Fitting a minibinder to a RecX helical domain

The target is a RecX first three-helical domain-containing protein from a Bacillota bacterium: MTAHSGLSNAVDEAVKLLSRKAYSEKNLADKLVTVGFDRTEVAECLHSLRNWHYINDREFAINRIKQLQTRLKSRAYTRLDLENLGLPKDLAGELLNTLYPEEQELRIAQQLLQKKANSQVNLRKMWAFLVRAGFSENTVHHCFPGIDPT

The starting design is a 94-residue minibinder: SLTDEEVLELIQEMVDTLDKELDAEAVDDGAHEVIFHIKISSPVAVWIRELVDELYEFENASEEEREKVKERAKKKLKEIAKKLEKEIEERKKQ

Here is the predicted structure of the unmutated complex.
């Protein structure tokens, strides 16, 4: 006997989820669908949560970008993560231009190299690692001047 | 980039890391490389990101909680590996 008067139940479930961690609107919607609420119930629930200021994709994205920078993720990885979480492309682009400009990516790449330096990894392996991790060509070239990217 | 076999090896390395200790950074490093190979909005990529987030969340938890998180994460990684193996085999048939 699930799902009939589902809006109130969807809101209760969403509030419980939000008490444990932050969600983008899409991520929360996907969780509610997985639990068993239909798309109409989910849409109404999200509308209410937005109006009550329980969710805010801009605030979520700002915090996620900062979290991923702390984990030394490239800008490309961060953009992909935001896209997978359903952030509007215009909002994600604006926030990345503000919070993750190219000079910040260079700093992140340098921190990652410093962290890895104690393992005595050769420079070509580190170059390849940065490329596979999605750091821009410009960032990689600044970290390893004179190394052939191929 | 990474071959399908290299991706599976990275996933196994992540499992091996967790067999020794809950090391969210080491698993996250492997996930960083794997995500770009999986491409796009794959549900597998979402599962890996959630798994890594959980490892960070419980890194400083009690020993009992850390052991539970390690076992849950290893189980998920093995399931992801099996799913990828199946997808790789299906691609070879086409």
């Amino acid at each position: 006997m699930t799902a009939h008067s589902g809006l109130s139940n969807a809101v209760d479930e969403a509030v419980k989820l939000l008490s444990r961690k932050a969600y983008s609107e899409k991520n929360l919607a996907d969780k509610l669908v997985t639990v068993g609420f239909d798309r109409t119930e989910v849409a109404e629930c999200l509308h209410s949560l937005r109006n009550w200021h329980y969710i805010n994709d801009r605030e979520f994205a700002i915090n996620r970008i900062k979290q991923l920078q702390t984990r030394l993720k490239s800008r490309a990885y961060t953009r992909l993560d935001l896209e997978n979480l359903g952030l509007p492309k215009d909002l994600a682009g604006e926030l990345l231009n503000t919070l993750y400009p190219e000079e910040q990516e260079l700093r992140i790449a340098q921190q990652l190299l410093q962290k890895k330096a104690n393992s005595q990894v050769n420079l070509r392996k580190m170059w390849a690692f940065l490329v596979r991790a999605g750091f821009s060509e410009n960032t990689v070239h600044h970290c390893f001047p004179g190394i052939d990217p191929t | 980039s990474l071959t399908d076999e290299e991706v599976l090896e990275l996933i196994q390395e992540m499992v091996d890391t967790l067999d020794k200790e809950l090391d969210a950074e080491a698993v996250d490093d492997g996930a960083h490389e794997v995500i770009f190979h999986i491409k796009i909005s794959s549900p597998v990529a979402v599962w890996i990101r959630e798994l890594v987030d959980e490892l960070y969340e419980f890194e400083n938890a009690s020993e009992e909680e850390r052991e539970k998180v390690k076992e849950r994460a290893k189980k998920k990684l093995k399931e992801i590996a099996k799913k990828l193996e199946k997808e790789i085999e299906e691609r070879k048939k086409q």

The binder's second helix lies against the target's Lys73, Ala76, Tyr77 and Ala133, with acidic side chains reaching Lys116 and Arg132. Its third helix faces the target's Arg64, Arg71 and Asp81. Each variant is built on the working design, the best so far, and compared with it. All structures and binding effects here are computed, and none has been tested experimentally.

Would I35V be predicted to bind more weakly or more strongly than the starting design? Far more weakly. The binder's Ile35, in helix 2, packs against the target's Tyr77, while the variant has no reliable docked position. Valine is one carbon shorter and less comfortable in a helix, and either could matter.

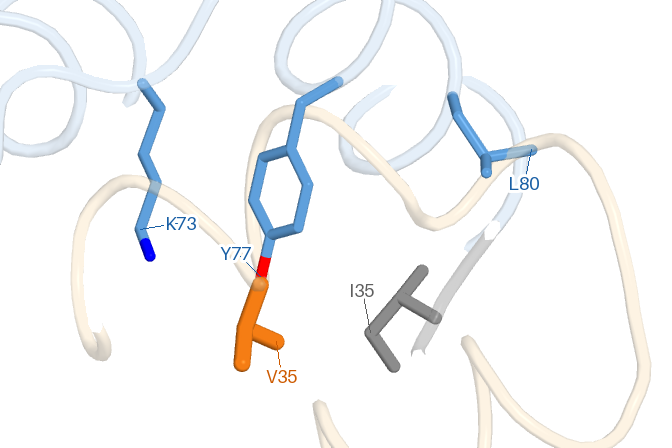
I35V overlaid on the earlier pose near Lys73, Tyr77 and Leu80, with the old side chain gray, the new one orange and target residues blue. The close-ups each come from a single predicted structure, whose polar contacts are dashed; the text counts only contacts that most of the models share.

How does V52A change predicted binding? It erodes it badly, leaving the complex uncertain. The binder's Val52, in helix 3, only grazes the target's Arg71, so that contact hardly explains the loss. Its bulk may support the binder's own packing.

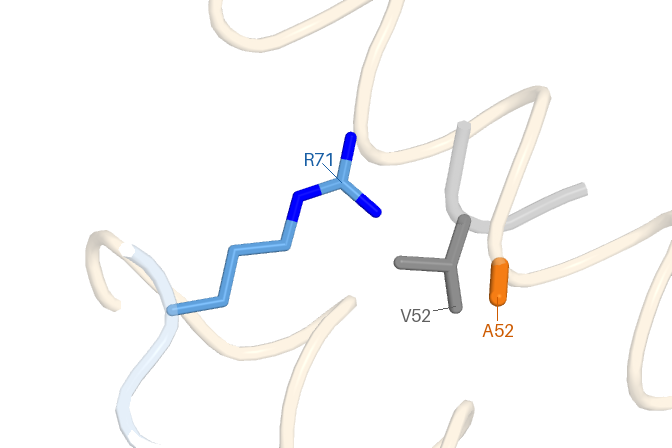
V52A overlaid on the earlier pose, beside the target's Arg71.

Where does E25A stand in modeled binding? Far behind the working design. The binder's Glu25, in helix 2, just brushes the target's Lys115. With alanine there is no convincing fit, a bigger change than so light a contact accounts for.

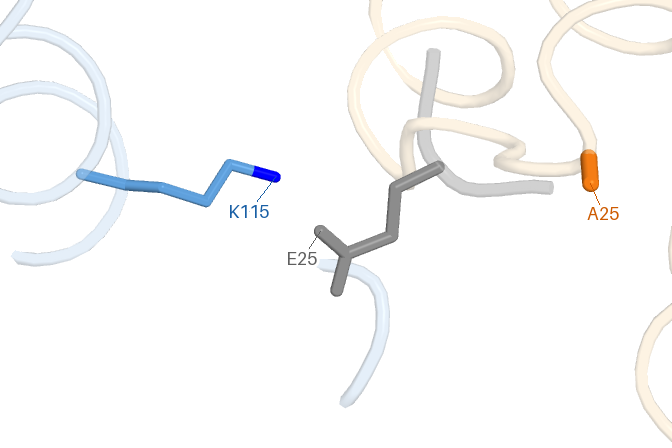
E25A overlaid on the earlier pose, beside the target's Lys115.

Does D28Q sacrifice predicted binding strength? Yes, heavily. The binder's Asp28, in helix 2, holds the target's Lys73 through a salt bridge and a backbone hydrogen bond. Glutamine is longer and neutral, so it cannot make the salt bridge, which may be why the variant fails to settle on the target.

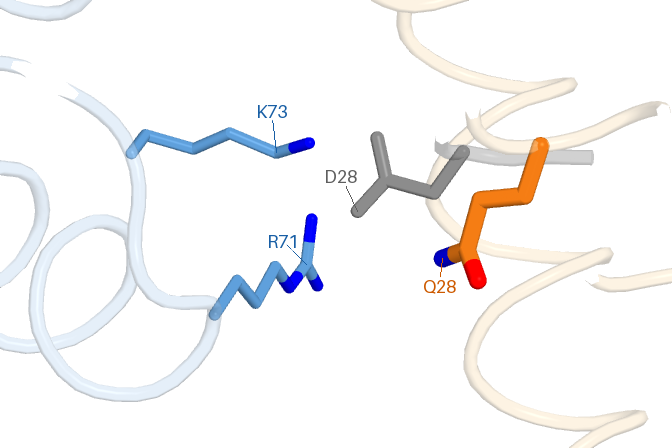
D28Q with the target's Arg71 and Lys73.

Should we expect weaker or stronger binding from E50A? Much weaker, with no trustworthy binding arrangement. The binder's Glu50, in helix 3, has no steady partner on the target in the starting design, so the contacts leave this unexplained.

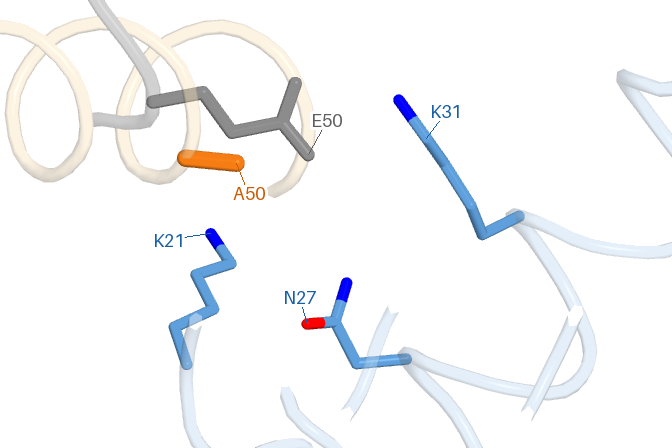
E50A with the target's Lys21, Asn27 and Lys31.

What does E25K do to predicted binding? It leaves it about as is, and the swap is not kept. The light touch on the target's Lys115 disappears, while the binder's Arg49, Glu57 and Phe58 pick up contacts with the target's Tyr77, Lys21 and Arg20, respectively. Since a charge reversal is tolerated, lost negative charge alone cannot explain the alanine result.

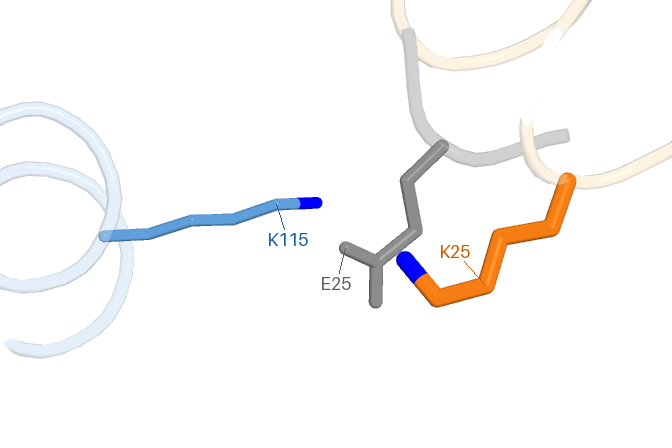
E25K with the target's Lys115.

How does S41E compare in the predictions? It falls far behind and has no clear docking position. The binder's Ser41 sits in a loop, lightly touching the target's Asn84. A larger, charged side chain may disturb that loop, though the contacts don't establish this.

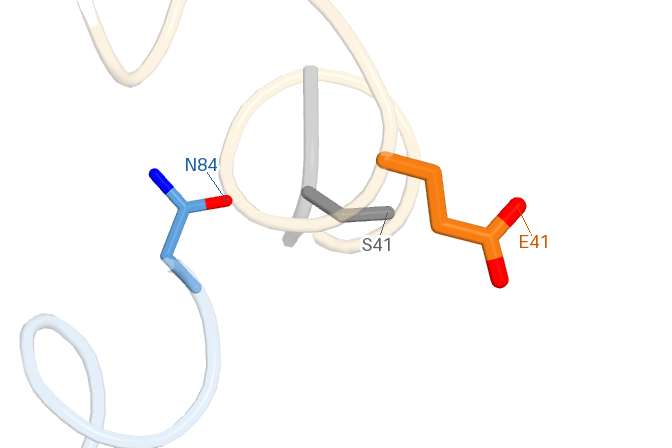
S41E with the target's Asn84.

Do E25D, H32E and Y56S together cost predicted strength? Yes, a great deal, and the binder's placement becomes doubtful. Beyond shortening Glu25, they remove two of the binder's rings. His32 packs on the target's Lys73, Tyr77 and Ala133 and hydrogen-bonds to the Ala133 backbone, while Tyr56 rests on Arg71. Lost packing is a plausible cause, but no single swap can be blamed.

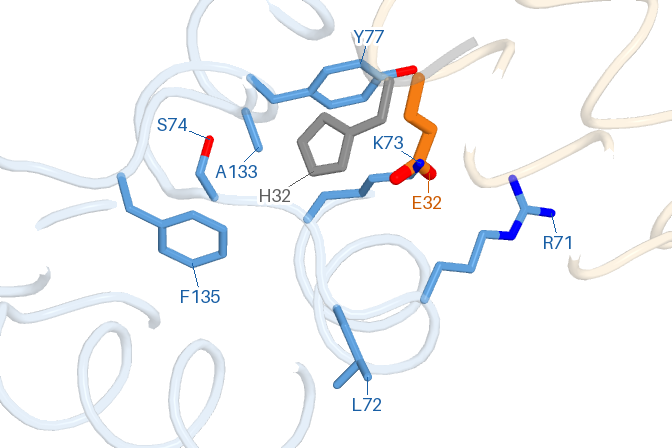
H32E overlaid on the earlier pose, with target residues including Lys73, Tyr77 and Ala133.

Would A26E, R49Q and Y56F together bind more weakly or more strongly? Far more weakly, the prediction says, with no dependable pose. The binder's Ala26 has no steady contact, Arg49 forms a salt bridge with the target's Asp81, and Tyr56 leans on Arg71. The variant adds an acid and removes a positive charge and a hydroxyl, and these effects can't be separated.

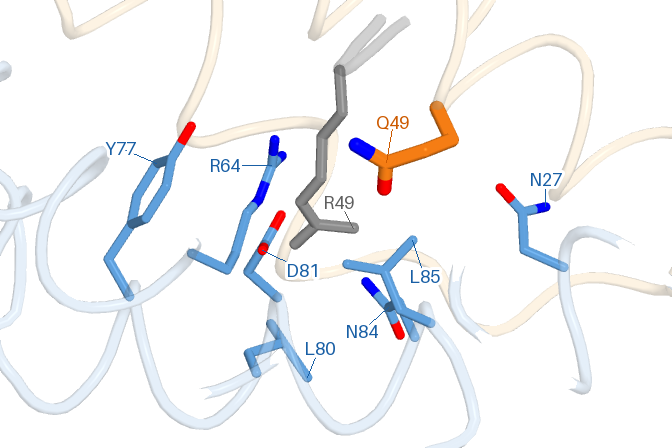
R49Q with target residues including Arg64, Asp81 and Asn84.

How do L2A, E25R and S41G change modeled binding? They erode it sharply and leave the docking unresolved. The binder's Leu2, in a loop, packs on the target's Arg132, whereas Glu25 and Ser41 make only glancing contacts. Trimming the leucine or loosening a loop with glycine could each contribute.

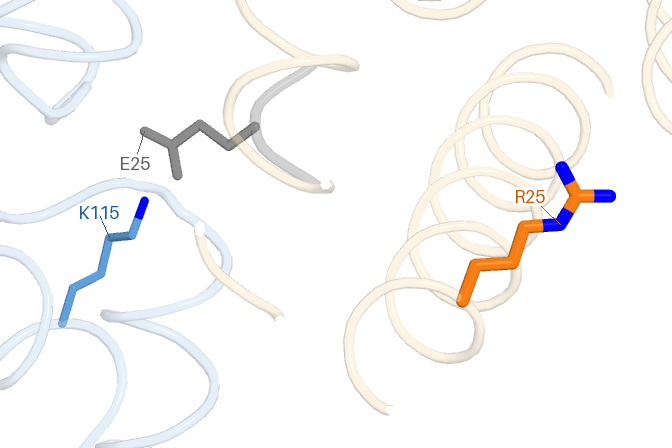
E25R overlaid on the earlier pose, beside the target's Lys115.

Where do V7A, R49Q and L84F put the design in predicted binding? Far behind, with no well-defined complex. The binder's Val7 in helix 1 and Leu84 in helix 4 have no steady target contact, so they might act through the fold. Glutamine gives up the salt bridge to the target's Asp81, but its share of the loss is unknown.

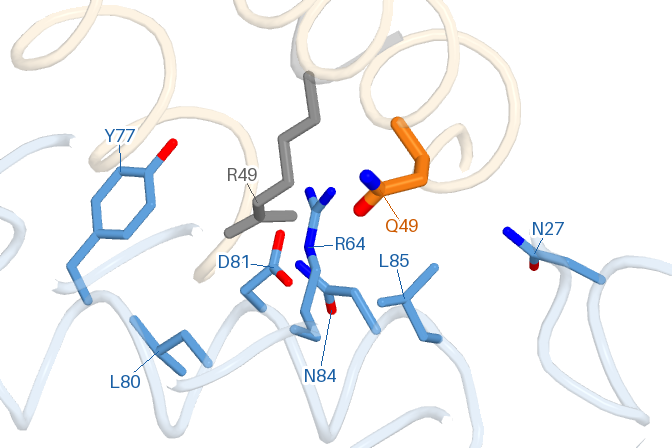
R49Q with target residues including Tyr77, Asp81 and Leu85.

Does R49W give up predicted strength? Yes, a lot, and no credible pose remains. In place of the flexible arginine paired with the target's Asp81, the binder now offers a broad, rigid ring that probably fits this polar spot poorly.

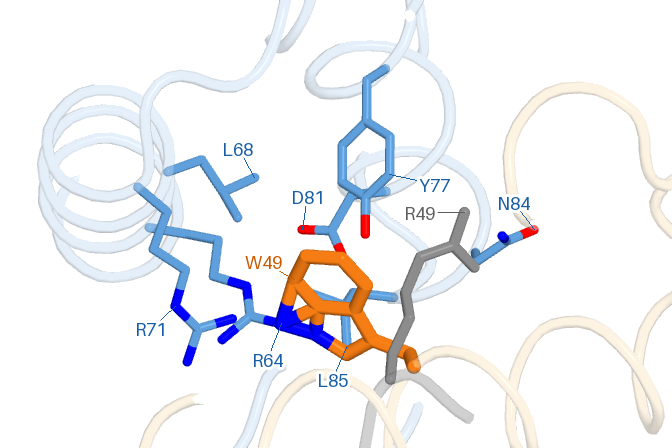
R49W with target residues including Arg64, Asp81 and Asn84.

Is F36M expected to bind more weakly or more strongly? More strongly, and it becomes the working design. The binder's Phe36, in helix 2, packs on the target's Ala76, Tyr77, Ala133 and Gly134. Methionine trades Gly134 for Leu80, and the binder's Ile40 gains contact with the target's Glu83. A flexible hydrophobic chain may adapt well to this patch in this design.

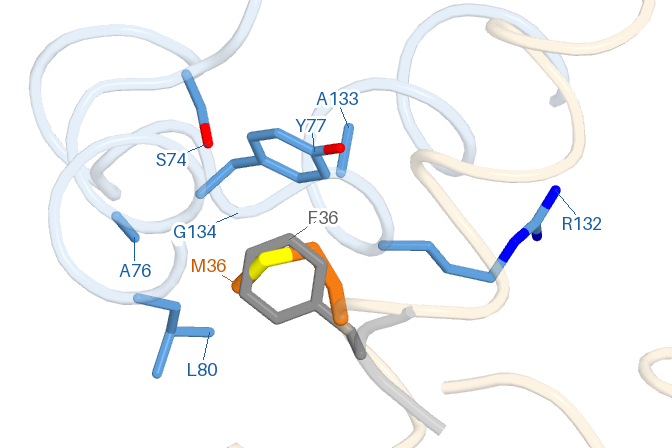
F36M with target residues including Ala76, Tyr77, Leu80 and Ala133.

What does R49Q alone do to predicted binding, now that Met36 is in place? It boosts it, and the swap is kept. Arginine pairs with the target's Asp81 and touches Leu85, but also sits close to the positive Arg64. Neutral glutamine hydrogen-bonds to Asp81 and still packs on it, presumably without that repulsion. The binder's His37 gains packing and a backbone hydrogen bond with the target's Arg132, and Val46 meets Leu85, while Ile40 loses its contacts with Leu80 and Glu83. The earlier losing variants with R49Q had other swaps and lacked Met36, so the benefit may depend on context.

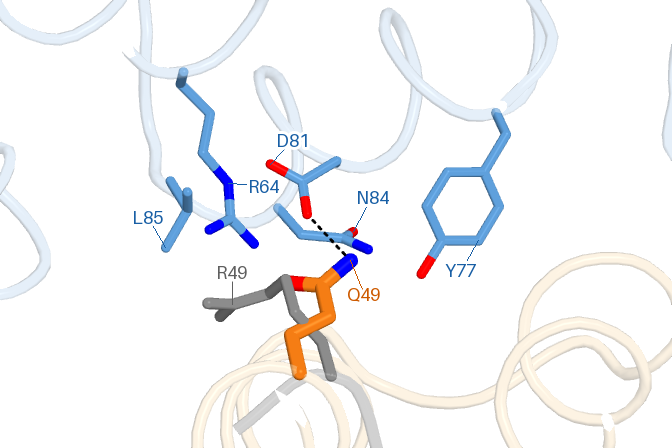
R49Q with the target's Arg64, Tyr77, Asp81, Asn84 and Leu85.

Where does a variant with G30L, M36F and L84F stand in modeled binding? Ahead, and all three swaps carry forward. By now the binder's Met36 touches only the target's Tyr77, while the restored phenylalanine also covers Ala76, Leu80, Ala133 and Gly134. The binder's Gln49 adds a hydrogen bond to the target's Asn84, though the Val46 contact with Leu85 and a Glu50 salt bridge with Lys21 go. Binder positions 30 and 84 make no steady target contact before or after. Leucine may firm up helix 2 better than glycine, but no swap can be credited separately.

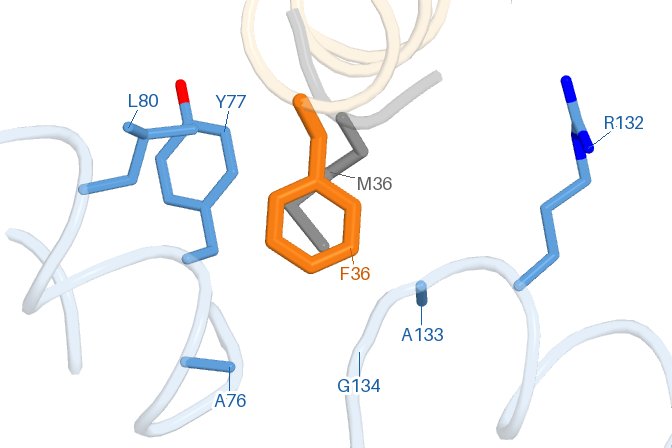
M36F with target residues including Ala76, Tyr77, Leu80 and Gly134.

Do F36M, V46S and Y56M together sacrifice predicted strength? Yes, severely, so the working design stays. The binder's Met36 keeps the phenylalanine's contacts except Leu80, Ser46 still touches the target's Asn84, and Met56 still meets Arg71. The binder's Leu2 and Asp28 gain contacts, but His37 stops packing on the target's Arg132 and Glu50 lets go of Asn27 and Lys31. These shifts don't pinpoint a cause, and methionine at 36 has helped in another setting.

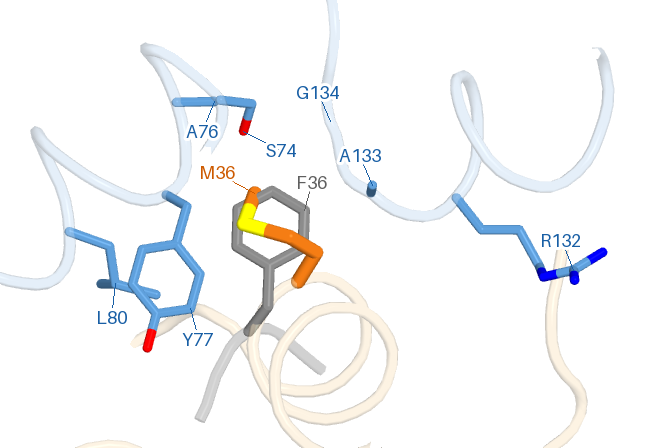
F36M with target residues including Ala76, Tyr77, Leu80 and Ala133.

The best design overall carries G30L, R49Q and L84F. It has a confidently modeled interface and is predicted to bind far better than the start: SLTDEEVLELIQEMVDTLDKELDAEAVDDLAHEVIFHIKISSPVAVWIQELVDELYEFENASEEEREKVKERAKKKLKEIAKKFEKEIEERKKQ

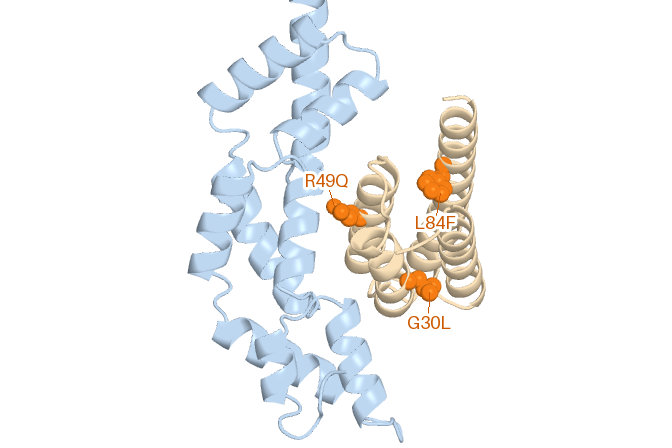
The final complex, with the target pale blue, the binder pale orange and side chains that differ from the start as orange spheres.

The predictions favor a binder with a snug packing center and polar partners around it. On helix 2, His32, Ile35 and Phe36 gather around the target's Tyr77, and His32 and His37 hydrogen-bond to the backbone of its Ala133 and Arg132. Position 36 suits a large hydrophobic side chain, with phenylalanine or methionine preferred according to context.

Around this center, the target's positive residues suit acids: the binder's Asp28 meets Lys73, Asp29 meets Lys116, Glu33 meets Arg132, Glu50 meets Lys31, and Asp53 meets Arg64 and Arg71. Glu25 pairs with Lys115, although lysine was tolerated there in the starting design. On helix 3, the best design uses neutral Gln49 to hydrogen-bond with the target's Asp81 and Asn84, and Tyr56 to pack on Arg71.

The models argue against shrinking the binder's Ile35 or Val52, replacing Asp28 with glutamine, or placing alanine at 25 or 50, glutamate at 41 or tryptophan at 49. Several of these positions make little or no contact in the starting design, so a light touch does not mean a residue is free to change.